# Design review: a minibinder against a Cloacibacillus amidase

The target was an N-acetylmuramoyl-L-alanine amidase family protein from Cloacibacillus, possibly a single domain of it: MKIICLDAGHGGKDPGASYGGVAEKDIALKVVKLIGEALENRALVYYTRTGDTYPELSERCRRANSVKADLFVSIHCNSAANAQATGFEVWTSNGQTKSDPIATKIYNSVKDVFPGAKYRSDMRDGDPDKEADYYVLCNTTMPAVLVELGFISNAVDRANLTNSVWQRKMAQTIAAAIV

The starting design was a 69-residue minibinder: MKKLFEEFKKEFKEKFGGDVDDEFYDFAKDLFETGPTESLIRKVFERYFSDPKDADDYFNFFLEFYRKQ

The site on the target joined a largely hydrophobic strand surface (I3, L44, V45, Y46), a helix (R62, R63, S66, V67) and loop residues (M1, K2, K68, A69, D70). The binder's second helix lay mainly against the target helix, while its third covered the strands and reached the loop at K68.

All structures and outcomes here were computed, and none was checked by experiment. Each design was made from, and compared with, the best so far, called the template.

## 1. L40R

Binder L40, in the third helix, rested on target L44, V45 and Y46. In the L40R variant, the predicted hold on the target was far weaker. No reliable binding pose emerged, probably because a charged side chain suited this hydrophobic surface poorly. The starting design remained the template.

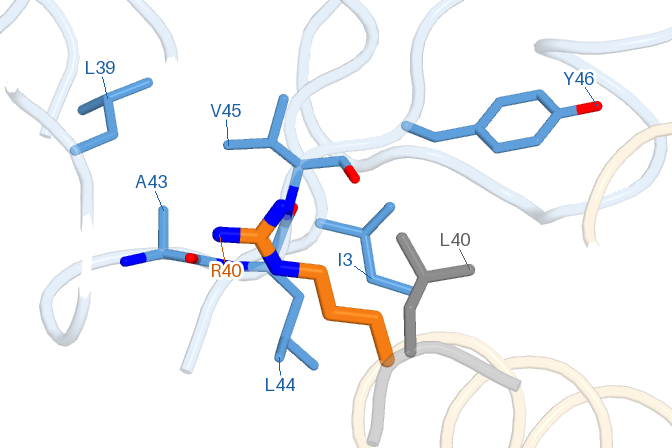
L40R laid onto the template's pose, with the old side chain gray, the new one orange, and target residues including I3, L44, V45 and Y46 blue. Only one of the repeated predictions is pictured each time, with dashes for its possible hydrogen bonds; the text goes by what most predictions agree on, which may be fewer bonds.

## 2. L40Y

The same leucine, over target L44, V45 and Y46, became tyrosine. It seemed that L40Y left predicted affinity far lower, and it was dropped. The binder could not be placed with confidence, suggesting that a bulky, polar-tipped ring fitted less well than leucine.

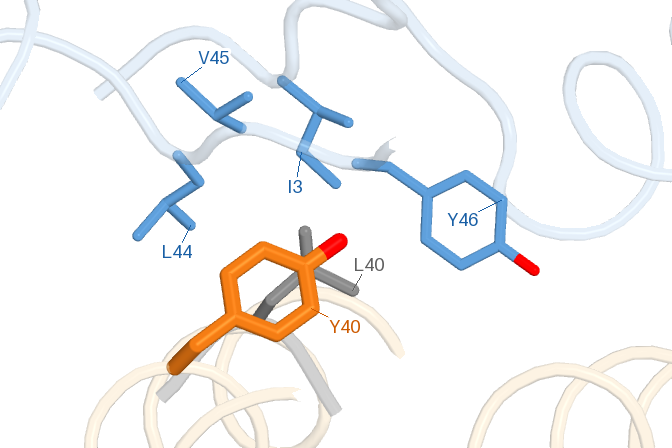
L40Y beside target I3, L44, V45 and Y46.

## 3. R47K

Binder R47, in the third helix, lay against target I3 and K68, hydrogen-bonded to the K68 backbone and formed a salt bridge with D70. The computed binding call for R47K was a loss, so arginine stayed. The pose became uncertain although the charge was preserved. This template may have depended on arginine's broader hydrogen-bonding group.

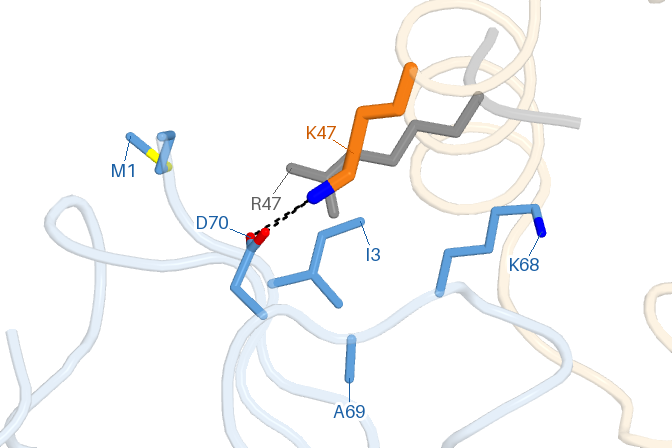
R47K beside target I3, K68 and D70.

## 4. R47W

Tryptophan replaced the arginine that engaged target I3, K68 and D70. Relative to the template, R47W was predicted to be highly detrimental to binding and was set aside. No dependable pose remained, plausibly because a neutral ring could not replace the salt bridge.

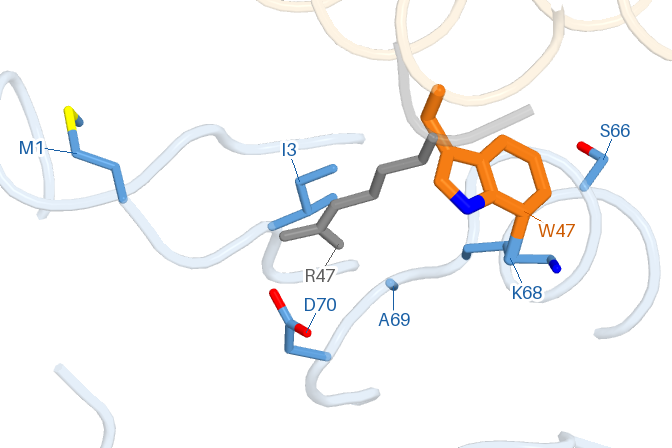
R47W beside target I3, S66, K68 and D70.

## 5. F27N+E33R

In the binder's second helix, F27 leaned on target S66, and E33 formed a salt bridge with target R63. F27N+E33R amounted to a large downgrade in modelled binding, and neither edit was kept. The complex had no convincing pose. Lost aromatic packing or repulsion from target R63 could have been responsible, but the two were not separated.

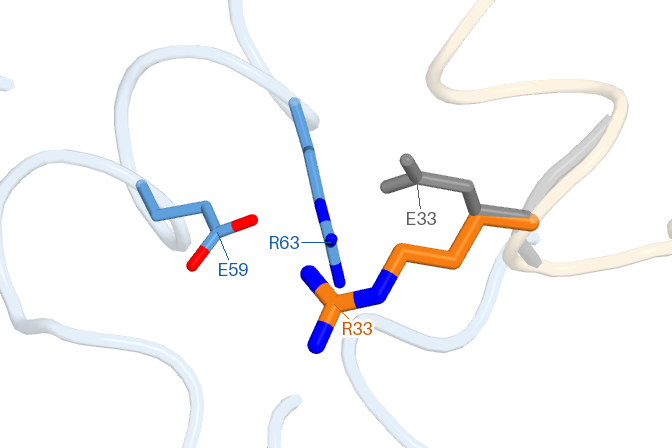
E33R laid onto the template's pose, near target E59 and R63.

## 6. R47L

Binder R47, the partner of target I3, K68 and D70, next became leucine. This variant's modelled hold was far weaker, and the template stood. Its placement was unresolved, suggesting that hydrophobic packing alone could not substitute for polar bonds to the target loop.

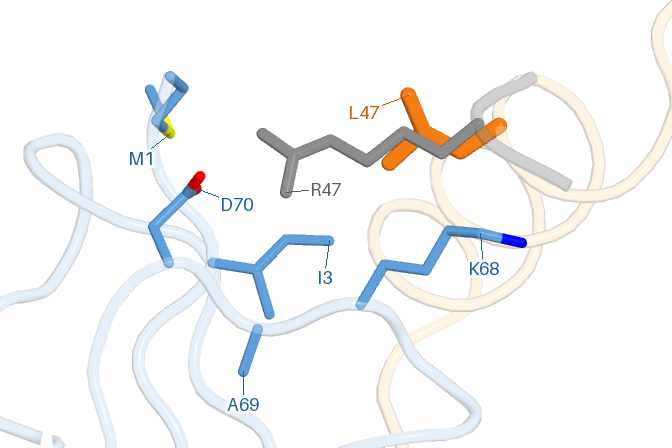
R47L beside target I3, K68 and D70.

## 7. K2N+K43V

Binder K2, in the first helix, had no lasting target contact, while K43, in the third, touched target I3 and L44. It appeared that K2N+K43V left predicted affinity higher, and this design became the template. N2 still made no consistent contact, and V43 kept the lysine's partners. Valine plausibly suited those hydrophobic neighbours better, although neither edit was tried alone.

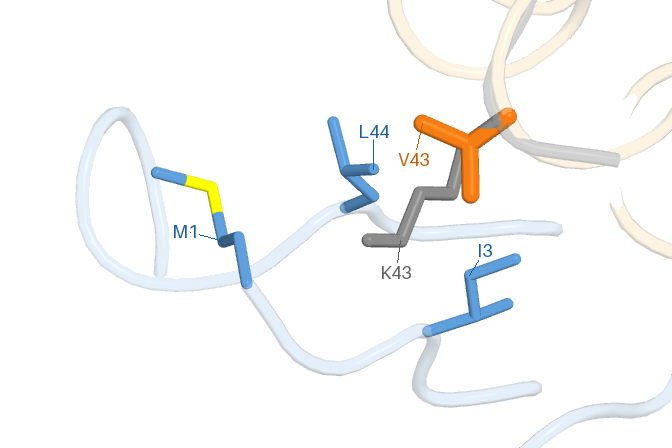
K43V beside target M1, I3 and L44.

## 8. T34S

Binder T34, in the second helix, sat against target Y46 and R63. The predicted call for T34S was a loss of binding strength, so threonine stayed. Serine only grazed target Y46 and Y47, and binder D30 came near the like-charged target E59. Threonine's methyl group probably supplied useful packing.

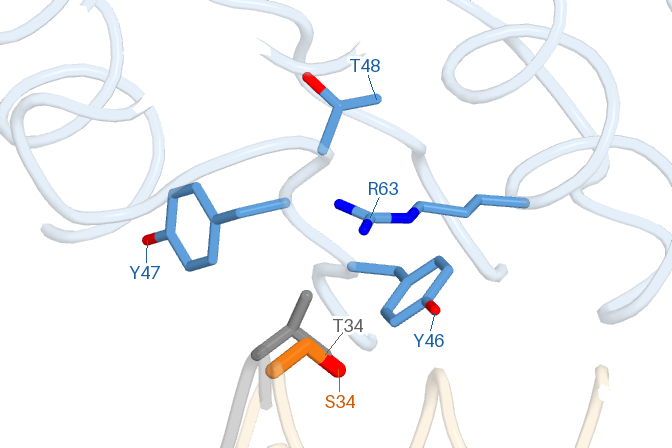
T34S beside target Y46, Y47 and R63.

## 9. L40F

Phenylalanine replaced the binder leucine covering target L44, V45 and Y46. L40F was computed to be detrimental to binding and was not kept. The ring reached target I3, L44, Y46 and V67, but no longer V45. Binder V43 lost its contact with target I3, and binder E33 approached the like-charged target E59. The larger ring may have disturbed the neighbouring fit.

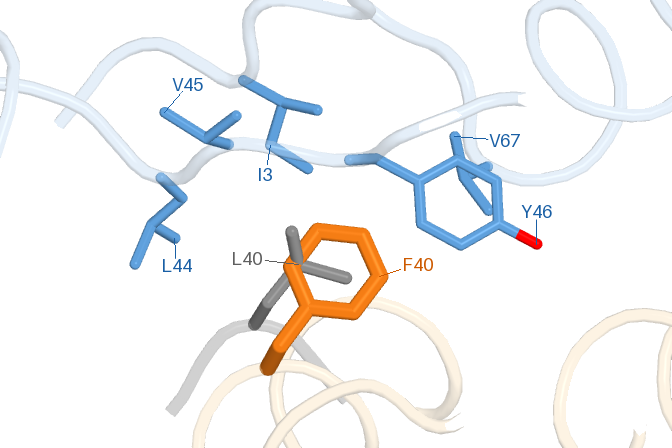
L40F beside target I3, L44, V45, Y46 and V67.

## 10. Y48H

Binder Y48, in the third helix, only brushed target S66. Y48H counted as a predicted upgrade to binding and joined the template. Histidine made just a glancing contact with target K68, while binder E33 came near the like-charged target E59. These contacts did not explain the gain.

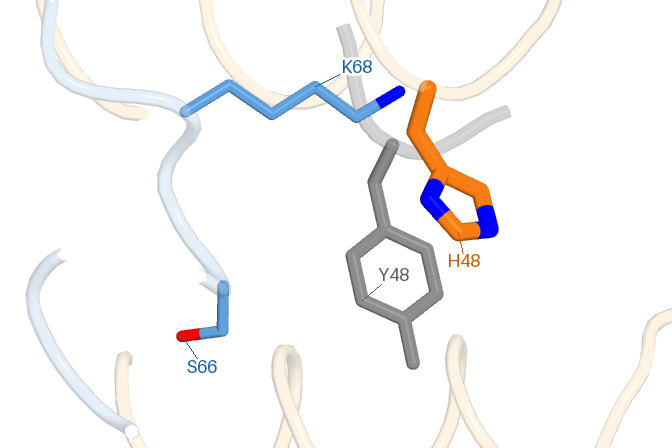
Y48H beside target S66 and K68.

## 11. R47W

In the updated template, binder R47 still met target I3, K68 and D70, with a backbone hydrogen bond to K68 as well. With R47W, the predicted hold was far weaker, and the edit was rejected. As in design 4, no trustworthy pose emerged, again pointing to a need for a positive hydrogen-bond donor.

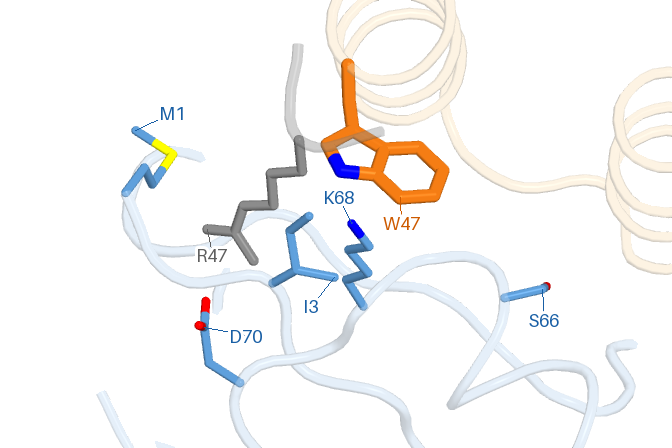
R47W beside target M1, I3, S66, K68 and D70.

## 12. L31Q

Binder L31, in the second helix, made only marginal contact with target Y46 and V67. L31Q seemed to leave computed affinity lower, so leucine stayed. Glutamine kept those light contacts, but binder R47 lost its backbone hydrogen bond to target K68. Leucine may have helped seat the binder's helices, although the contacts left the cause unclear.

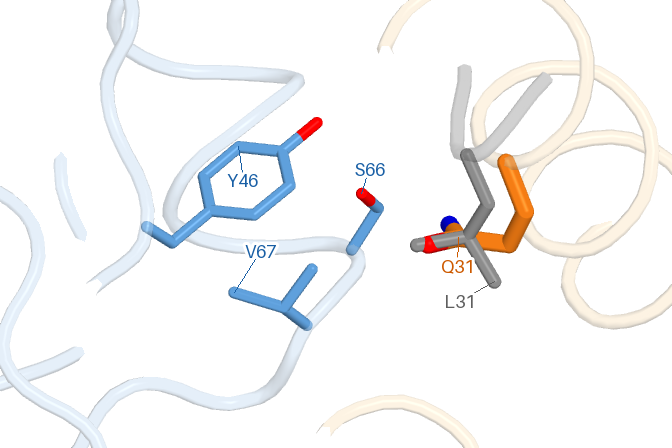
L31Q beside target Y46, S66 and V67.

## 13. F27Y+P36I

Binder F27 rested on target S66, and P36, in the loop between the second and third helices, on target Y46. The modelled binding call for F27Y+P36I was a large loss, and both edits were discarded. No pose was well supported. The added hydroxyl may have fitted poorly, or the loop may have needed proline's rigidity; neither effect was isolated.

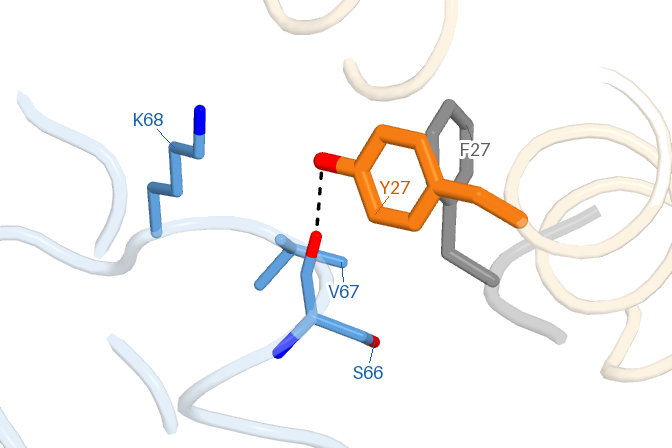
F27Y beside target S66, V67 and K68.

## 14. D30I

Binder D30, in the second helix, formed a salt bridge with target R62 and a hydrogen bond to S66. Relative to the template, D30I was predicted to be highly beneficial for binding, and it was carried forward.

Isoleucine settled against target R62 and R63, probably using the hydrocarbon stretches of those arginines. Binder H48 now hydrogen-bonded to the target S66 backbone and pressed against K68. Binder E33 was no longer close to target E59, although R47 lost its backbone hydrogen bond to target K68. Better packing and less repulsion apparently outweighed the polar bonds given up.

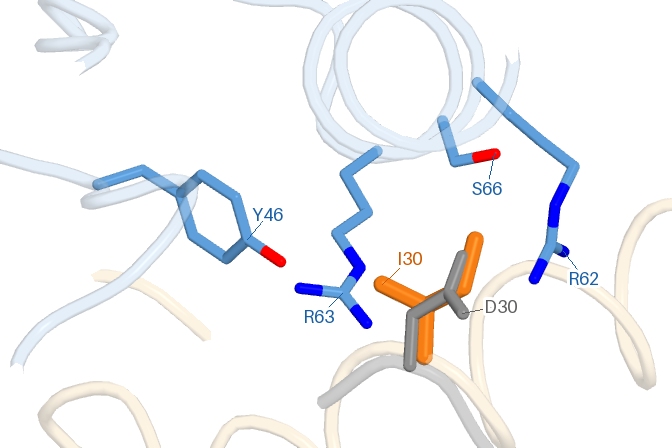
D30I beside target Y46, R62, R63 and S66.

## 15. R47K

Binder R47 still touched target I3 and K68, bonded to the K68 backbone and paired with D70. Here R47K amounted to a roughly neutral edit for predicted binding, and the template kept arginine. Lysine reproduced all those contacts. The contrast with design 3 suggested that the improved interface could tolerate a different positive side chain.

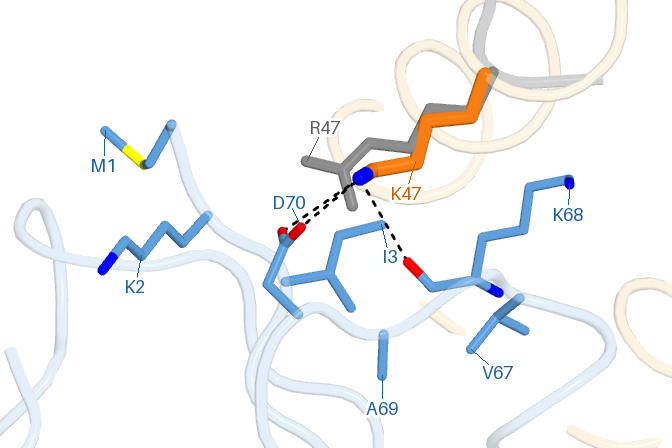
R47K beside target I3, V67, K68 and D70.

## 16. L40V+R47K

Binder L40 now covered target I3, L44, V45 and Y46, while R47 engaged target I3, K68 and D70. In the L40V+R47K variant, the expected hold was weaker, and the template stood. Lysine preserved arginine's contacts, but valine scarcely reached the strand surface. Since R47K alone was about neutral on this template, the shorter valine was the likely cause.

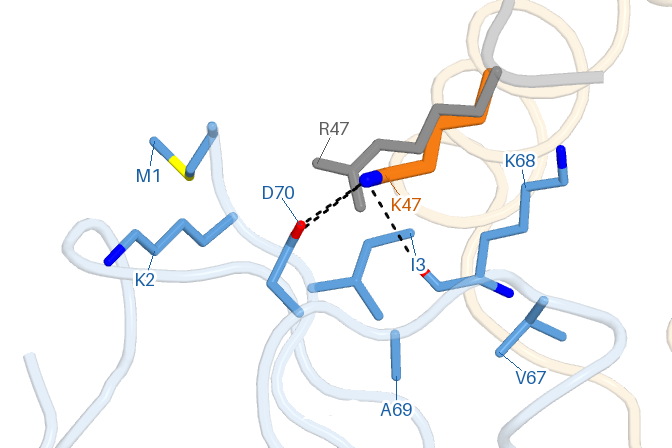
R47K, from L40V+R47K, beside target I3, V67, K68 and D70.

## The best design and what the target wants

The best design was design 14, carrying K2N+D30I+K43V+Y48H and predicted to bind far better than the start: MNKLFEEFKKEFKEKFGGDVDDEFYDFAKILFETGPTESLIRVVFERHFSDPKDADDYFNFFLEFYRKQ

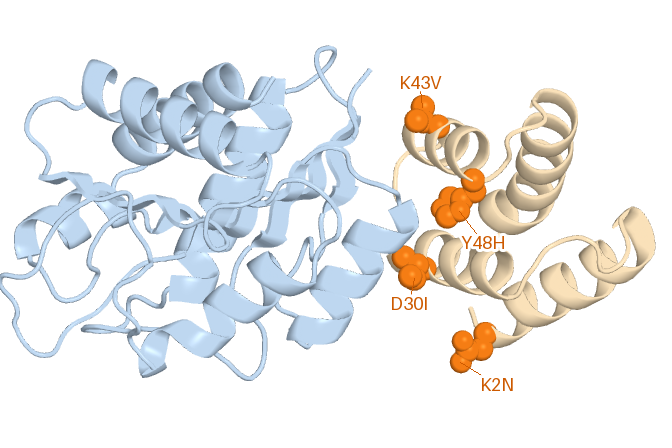
The final complex, with the target pale blue, the binder pale orange and the side chains that differ from the start as orange spheres.

The predictions favored a closely fitted hydrophobic centre. Binder L40 covered target I3, L44, V45 and Y46, flanked by V43 on target I3 and L44, and V44 on target V67. Designs with a charged, aromatic or shorter residue at position 40 all fared worse.

At the target loop, they favored a positive hydrogen-bond donor at binder position 47, reaching target D70 and the K68 backbone. Arginine served throughout, lysine sufficed only in the improved interface, and leucine and tryptophan were substitutions to avoid. Next door, histidine was preferred to tyrosine at binder position 48.

Along the target helix, they favored isoleucine over aspartate at binder position 30, even against positively charged target R62 and R63. Binder T34 and L31 were worth retaining over serine and glutamine respectively. Binder F27 and P36 also contributed packing and looked safest left alone, although that evidence came only from paired edits.